Student: Which surface does this minibinder cover? The target is antibiotic biosynthesis monooxygenase from the Terrabacteria group, possibly just one domain of it.

Target: MTTMFVRHKVNDYGQWKRAYDEVASVRKAKGVTAASVHRDAKDPNTIIITHQFQNLDAAMAFANSEDLKSAMMKAGVSGPPEFWFSEDIERTPY

Starting binder: DKEAMFERWARLLKLANAVLRYNVKMPGARDSPRYRRYAAMADRLGEAMRTGRELSDEEYAEARRLAAQADEDYRRLQ

Co-folded model of the target and the binder:
Amino acid sequence: MTTMFVRHKVNDYGQWKRAYDEVASVRKAKGVTAASVHRDAKDPNTIIITHQFQNLDAAMAFANSEDLKSAMMKAGVSGPPEFWFSEDIERTPY
Amino acid sequence: DKEAMFERWARLLKLANAVLRYNVKMPGARDSPRYRRYAAMADRLGEAMRTGRELSDEEYAEARRLAAQADEDYRRLQ
């Protein structure tokens, strides 16, 4: 399993979150199997997102897609996104 | 200008992902000069994406050459 981490700034959280929620089916169709959304504690218009994929190739294909680029522009992402691709090792509920 | 920023970012991301795929698939090759060259290029591309720095034409040409080489190497692993 691969988790892609994304960090980017947005103009307005409410606008971004509404647009993000509207394309949930597109994320699922593109291979996202789980997601989490987080607001930076110091700057609440900096958003940190995780998207889980079956493998790295799926995550990179999603990251490289015109669909994602267009969605971010439309949602009011205001600066260059930053991505990390990771191998899932462990998730521990306590 | 926002559209131009996203077009630049997307171009850099595709190059960075291309050079990274080989290294992720070949962890045992981490001591090789080829692995180090791909890792170094990925780091440079990542910095450019984070800072918004425009790459020179020469830097883009080098990145494209390494990305094409990495894509070929990756295909050989399939």
């Amino acid at each position: 399993m691969t988790t892609m981490f994304v960090r980017h700034k947005v103009n307005d959280y409410g606008q971004w979150k509404r647009a993000y929620d509207e394309v949930a089916s597109v994320r699922k169709a593109k291979g996202v199997t789980a997601a989490s959304v987080h607001r930076d504690a110091k700057d609440p218009n900096t958003i940190i997102i995780t998207h889980q994929f079956q493998n790295l190739d799926a995550a990179m294909a999603f990251a490289n897609s015109e669909d994602l680029k267009s969605a971010m522009m439309k949602a009011g992402v205001s600066g260059p996104p930053e991505f990390w691709f990771s191998e899932d090792i462990e998730r521990t509920p306590y | 200008d926002k559209e131009a920023m996203f077009e630049r970012w997307a171009r850099l991301l595709k190059l960075a992902n291309a050079v990274l795929r080989y290294n992720v698939k070949m962890p045992g090759a981490r001591d090789s000069p080829r692995y180090r060259r791909y890792a170094a290029m990925a780091d440079r591309l990542g910095e450019a994406m984070r800072t918004g720095r425009e790459l020179s034409d020469e830097e883009y040409a080098e990145a494209r050459r390494l990305a094409a080489q990495a894509d070929e190497d990756y295909r050989r692993l399939q």

Tutor: It covers a helical stretch of the target from Leu56 to Met73, the loop from Val77 to Pro81, and strand residues Glu82, Phe83 and Phe85. The binder's first helix makes most of the contacts. All structures and binding effects here are computed, so they may be mistaken.

Student: What does Glu3Asp do, in the binder's first helix?

Tutor: Predicted binding is much weaker. Glu3 rests against target Met73, which the shorter aspartate hardly reaches. Binder Trp9, Leu13 and Asn17 also lose contact with target Pro80, Phe83 and Phe85, respectively. The starting design remains the current lead.

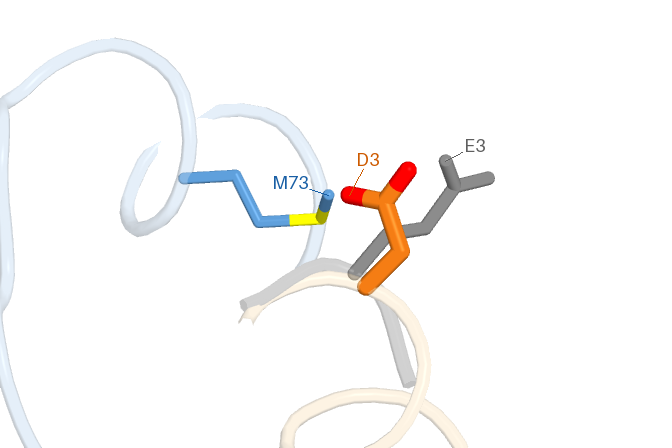
Glu3Asp beside target Met73, with the old side chain gray, the new one orange and target residues blue. Dashes in these pictures mark polar contacts in a single prediction; the text goes by what most predictions agree on, which may be fewer bonds.

Student: And Glu3Gly, Ala10Ser and Lys14Gln together, all in that helix?

Tutor: That mutant ranks far worse and cannot be placed reliably on the target. Glycine removes the side chain meeting target Met73, serine adds polarity near target Lys69, and glutamine lacks the charge for Lys14's salt bridge to target Glu66. Any could contribute.

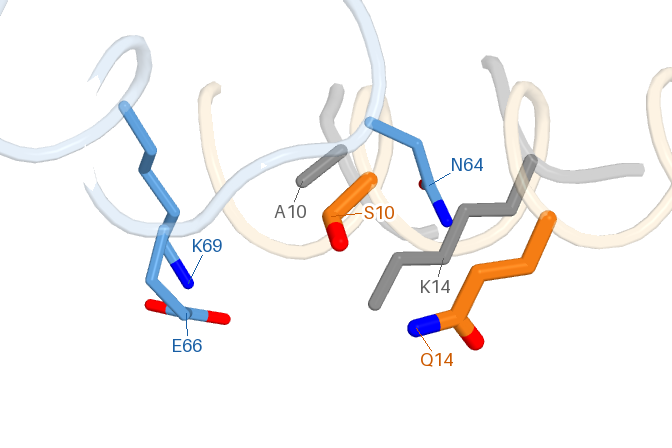
Lys14Gln and Ala10Ser with target Asn64, Glu66 and Lys69.

Student: What about Glu7Met, Leu20Gly and Met49Gln?

Tutor: The modelled interface deteriorates sharply, leaving no dependable binding geometry. Methionine cannot replace Glu7's salt bridge to target Lys69. Leu20 has no steady target contact, though glycine might loosen the first helix, and Met49 in the second helix only grazes target Pro80.

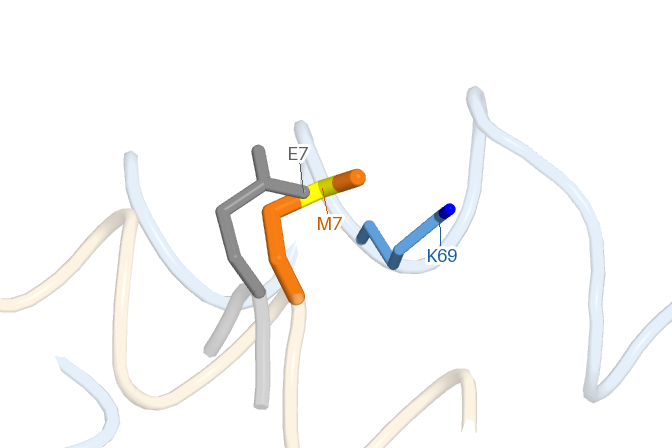
Glu7Met near target Lys69.

Student: How does Pro27Ala fare, in a binder loop?

Tutor: It ranks better and becomes the current lead. Neither residue makes a steady target contact, so direct contacts don't explain the gain. Freeing the backbone from proline's ring may let the loop settle differently.

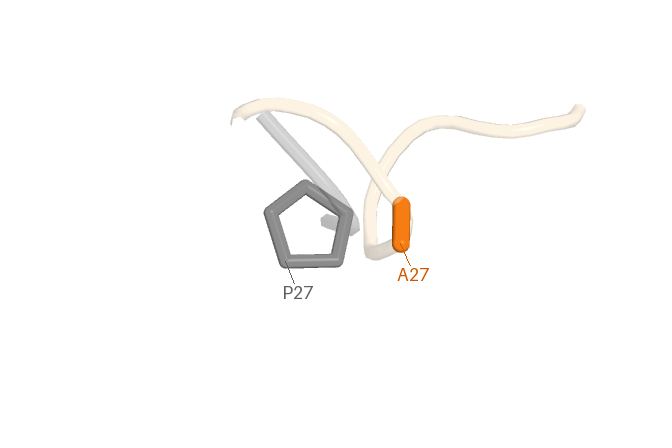
Pro27Ala, with no target residue close enough to draw.

Student: With Ala27 carried forward, what happens with Glu3Asp, Val24Ile and Gly52Ala?

Tutor: Predicted binding is essentially unchanged, so the current lead stays. Asp3 keeps contact with target Met73 here, and Ile24, late in the first helix, meets target Leu56 as valine does. Loop position 52 has no steady target contact, while binder Ala10 settles against target Lys69.

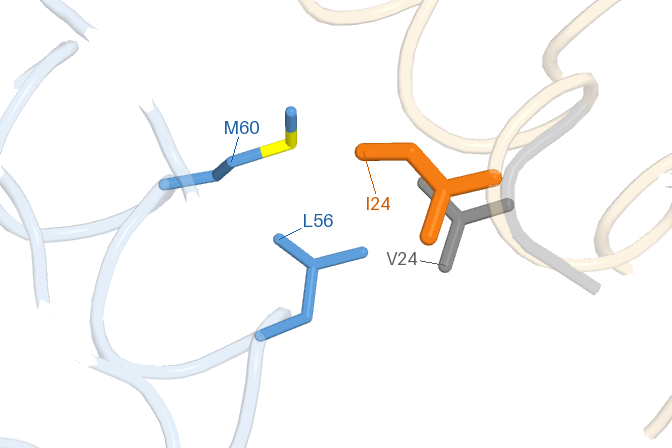
Val24Ile with target Leu56 and Met60.

Student: What comes of Glu7Arg, Leu13Gly and Arg50Ala?

Tutor: This is expected to be a much weaker binder, and its placement is uncertain. Arg7 reverses the charge that pairs with target Lys69, and glycine removes the first-helix leucine lying against target Ala63 and Phe83. Arg50, in the second helix, only brushes target Glu82 in the current lead.

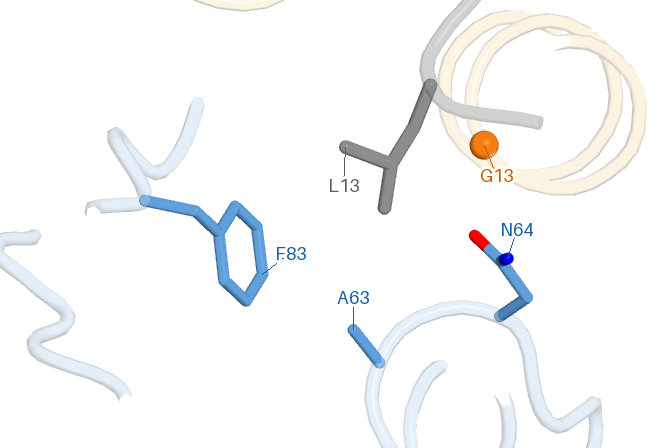
Leu13Gly with target Ala63, Asn64 and Phe83.

Student: And Asn17Val alone, in the first helix?

Tutor: It is far inferior by the score. Asn17 touches target Met60 and Phe85 and hydrogen-bonds to target Asn64; valine keeps only Met60. Binder Phe6 also loses target Lys69, and binder Trp9 loses target Met72 and Pro80. The amide's hydrogen bond may help hold the whole helix in register.

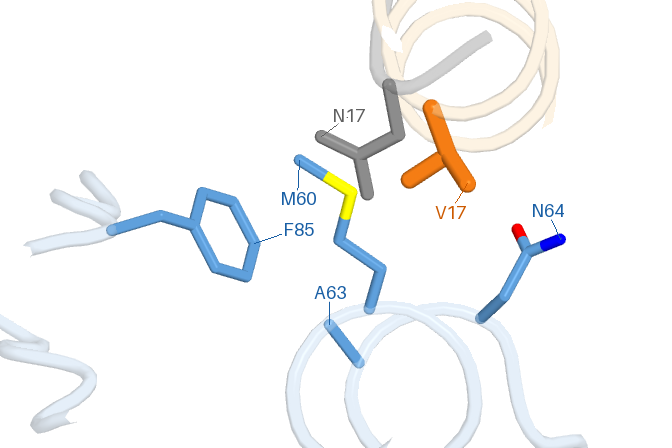
Asn17Val among target Met60, Ala63, Asn64 and Phe85.

Student: What does Glu3Asp do by itself on the current lead?

Tutor: It ranks far worse, with no trustworthy placement. Shorter reach toward target Met73 cannot be the whole story, since aspartate is tolerated alongside Val24Ile and Gly52Ala. Its effect seems to depend on the rest of the binder.

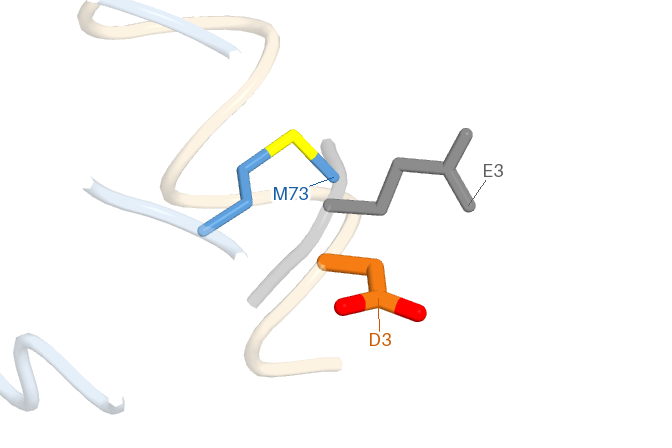
Glu3Asp next to target Met73.

Student: How about Lys14Thr?

Tutor: Predicted binding becomes much weaker, and the model finds no firm arrangement. Lys14 lies along target Asn64 and pairs with target Glu66. Threonine is short, uncharged and less suited to a helix, so it probably cannot do either job.

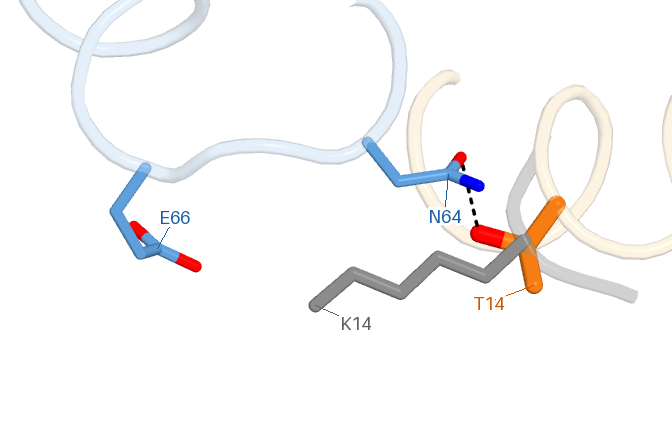
Lys14Thr with target Asn64 and Glu66.

Student: What is the result of Trp9Leu, in the first helix?

Tutor: The modelled interface deteriorates severely, and no reliable complex emerges. Trp9 nestles among target Met72, Pro80, Pro81 and Phe83 and hydrogen-bonds to the Pro81 backbone. Leucine is hydrophobic too, but lacks both the broad ring and its hydrogen-bond donor.

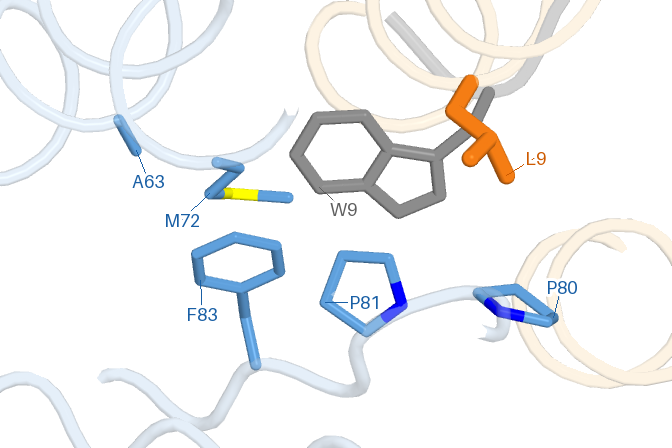
Trp9Leu among target Ala63, Met72, Pro80, Pro81 and Phe83.

Student: And Trp9Tyr, with Glu3Leu and Leu20Met?

Tutor: This mutant ranks far worse, without a convincing placement. Tyrosine is aromatic, but its smaller ring and differently placed donor may fit tryptophan's site poorly. The residues near target Met73 and Met60 change as well, so tyrosine isn't judged alone.

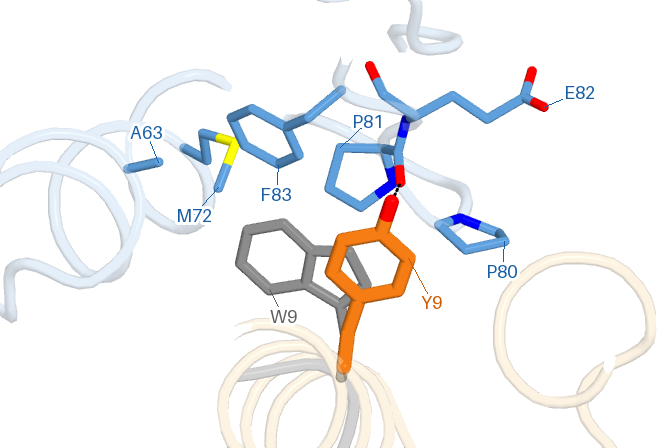
Trp9Tyr with target Met72, Pro80, Pro81 and Phe83.

Student: What does Leu13Tyr give?

Tutor: A much weaker binder is expected, and where it would sit is unclear. Leucine fits against target Ala63 and Phe83, so a longer, rigid ring with a hydroxyl may be too bulky or too polar there.

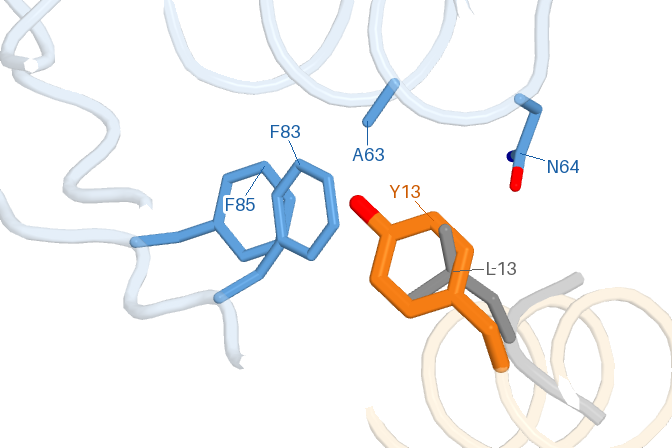
Leu13Tyr with target Ala63, Asn64, Phe83 and Phe85.

Student: What about Leu13Ala, Met49Arg and Arg50Tyr?

Tutor: By the score it is far inferior, and its position is unresolved. Alanine would leave much of leucine's space empty, consistent with position 13 needing a particular size. But the second-helix mutations, at the margin near target Pro80 and Glu82, could also matter.

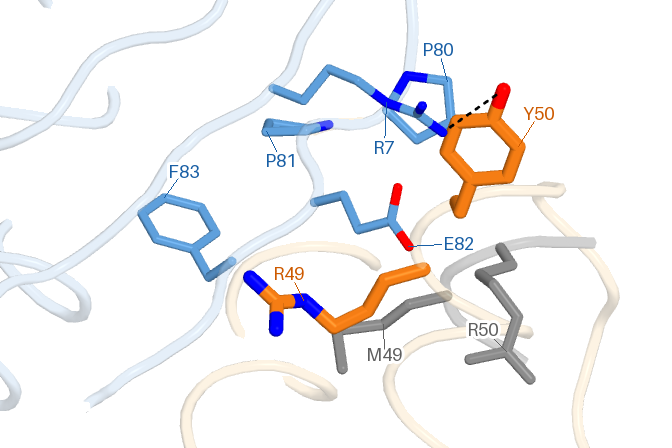
Arg50Tyr and Met49Arg near target Pro80, Pro81, Glu82 and Phe83.

Student: How do Met5Ile, Glu7Gln and Tyr74Met fare?

Tutor: Predicted binding is far weaker, with no settled pose. In the first helix, branched isoleucine replaces the flexible methionine lying over target Gly79 and Pro80, and glutamine drops the charge facing target Lys69. In the third, methionine cannot reproduce Tyr74's hydrogen bond to target Asp57. Their effects can't be separated.

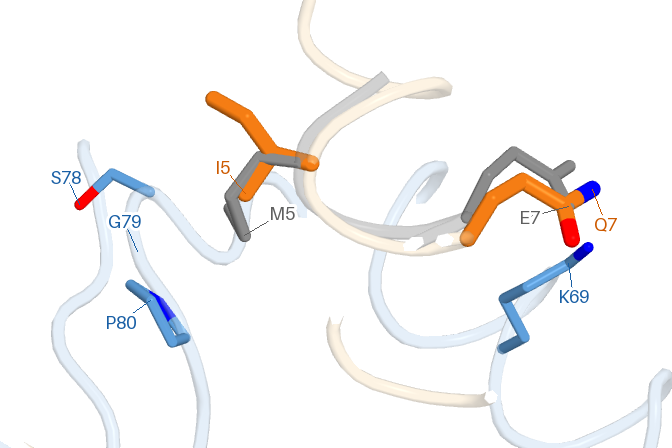
Met5Ile and Glu7Gln with target Lys69, Ser78, Gly79 and Pro80.

Student: And Glu3Asp, Glu7Met and Lys14Gln together?

Tutor: The mutant ranks much worse and docks unreliably. It removes the charges that pair with target Lys69 and Glu66, a plausible cost, but Glu3Asp alone already does badly on the current lead.

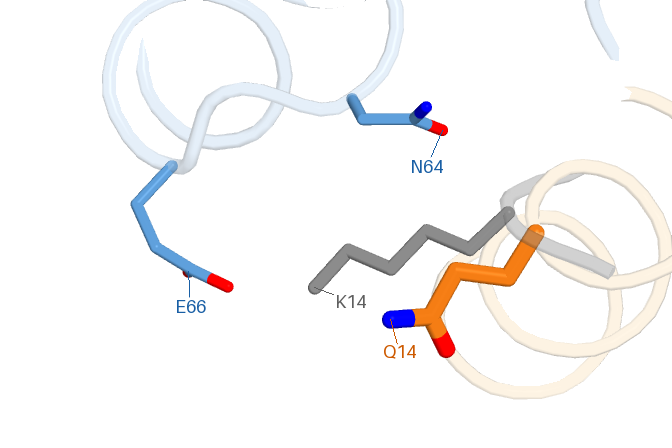
Lys14Gln beside target Asn64 and Glu66.

Student: What happens with Lys2Glu, Asn17Leu and Arg21Glu, all in the first helix?

Tutor: The modelled interface deteriorates greatly, with no credible placement. Leucine, like valine, cannot hydrogen-bond to target Asn64. In the current lead Arg21 rests on target Met60 and forms a salt bridge with target Asp57, which glutamate would probably repel. Lys2 only skims the target.

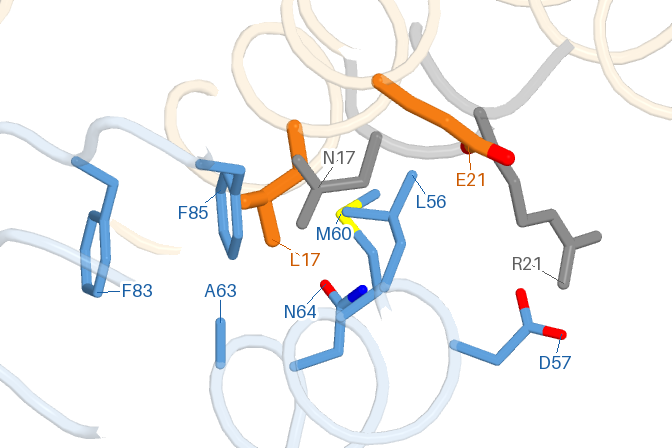
Asn17Leu and Arg21Glu with target Asp57, Met60, Asn64 and Phe85.

Student: What about Phe6Asp, Glu7Asp and Leu13Gln?

Tutor: Expect a much weaker binder, whose orientation is undetermined. Phe6, in the first helix, sits among target Lys69, Met72, Met73, Val77 and Pro81, largely greasy surroundings that should suit aspartate badly. Gln13 adds polarity at another hydrophobic spot, and Asp7 has less reach toward target Lys69.

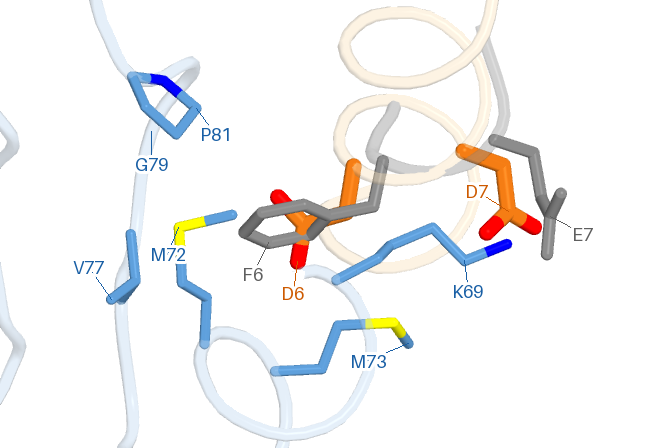
Phe6Asp and Glu7Asp laid onto the current lead's pose, near target Lys69, Met72, Met73, Val77 and Pro81.

Student: How does Ala10Arg do?

Tutor: It ranks far worse. Alanine just grazes target Lys69, whereas arginine gains hydrogen bonding with target Asn64 and a salt bridge to target Glu66. However, it also presses its positive charge against target Lys69, binder Glu7 comes close to the like-charged target Glu66, and binder Lys14 loses target Asn64. Repulsion and crowding may outweigh the new bonds, even with an added salt bridge from binder Glu3 to target Lys69.

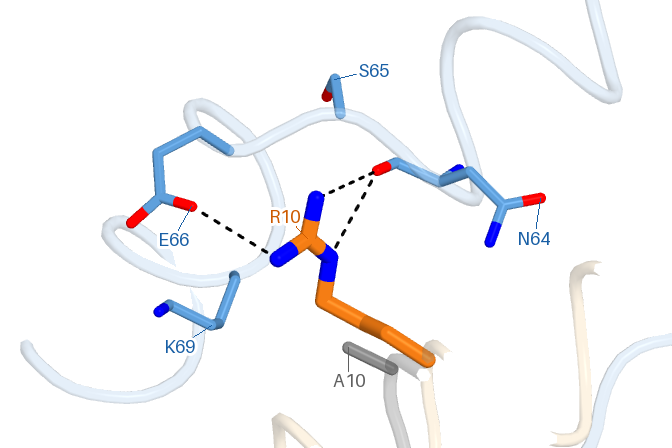
Ala10Arg with target Asn64, Ser65, Glu66 and Lys69.

Student: And Lys2Ile, Val24Ile and Gly52Ala?

Tutor: Predicted binding is stronger, making this the current lead. Lys2 only brushes target Asn11, Met73, Gly76 and Val77, while Ile2 sits against target Ser78. Ile24 keeps the contact with target Leu56, and Ala52 makes no steady one. The new loop contact may help, but no mutant isolates Lys2Ile, so the credit belongs to the combination.

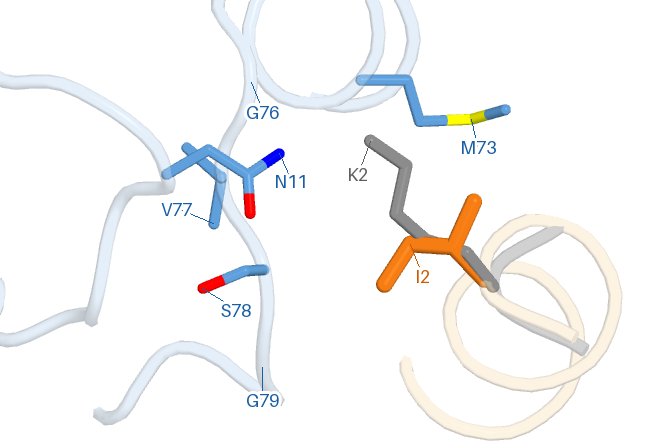
Lys2Ile with target Asn11, Met73, Gly76, Val77, Ser78 and Gly79.

Student: Which design is best overall?

Tutor: That one, carrying Lys2Ile, Val24Ile, Pro27Ala and Gly52Ala. It ranks far better than the start, and its interface is predicted with confidence.

Final binder: DIEAMFERWARLLKLANAVLRYNIKMAGARDSPRYRRYAAMADRLGEAMRTARELSDEEYAEARRLAAQADEDYRRLQ

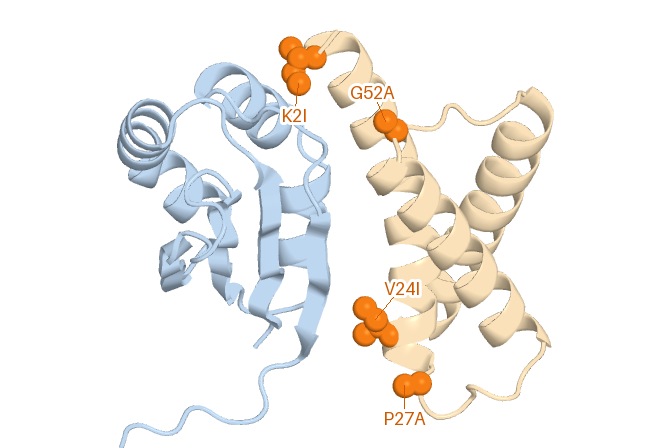
The final complex, with the target pale blue, the binder pale orange and side chains that differ from the start as orange spheres.

Student: So what does this target want from a binder?

Tutor: The predictions favor a helix with closely fitted hydrophobic side chains: Trp9 against target Met72, Pro80, Pro81 and Phe83, and Leu13 against target Ala63 and Phe83. They also favor Asn17's amide for target Asn64, Lys14's long, positive side chain for target Glu66, and a small residue at binder position 10. Single mutations support each of these.

Binder Phe6 and Met5 supply further hydrophobic contact, Glu7 and Arg21 complement target Lys69 and Asp57, and Tyr74 hydrogen-bonds to target Asp57, though these are only changed in combinations. Glutamate is the safer choice at binder position 3. The favored changes lie at the edges or away from the interface: Ala27, and Ile2, Ile24 and Ala52 as a set. Avoid shrinking Trp9, resizing Leu13, removing polar partners or crowding a positive charge against target Lys69.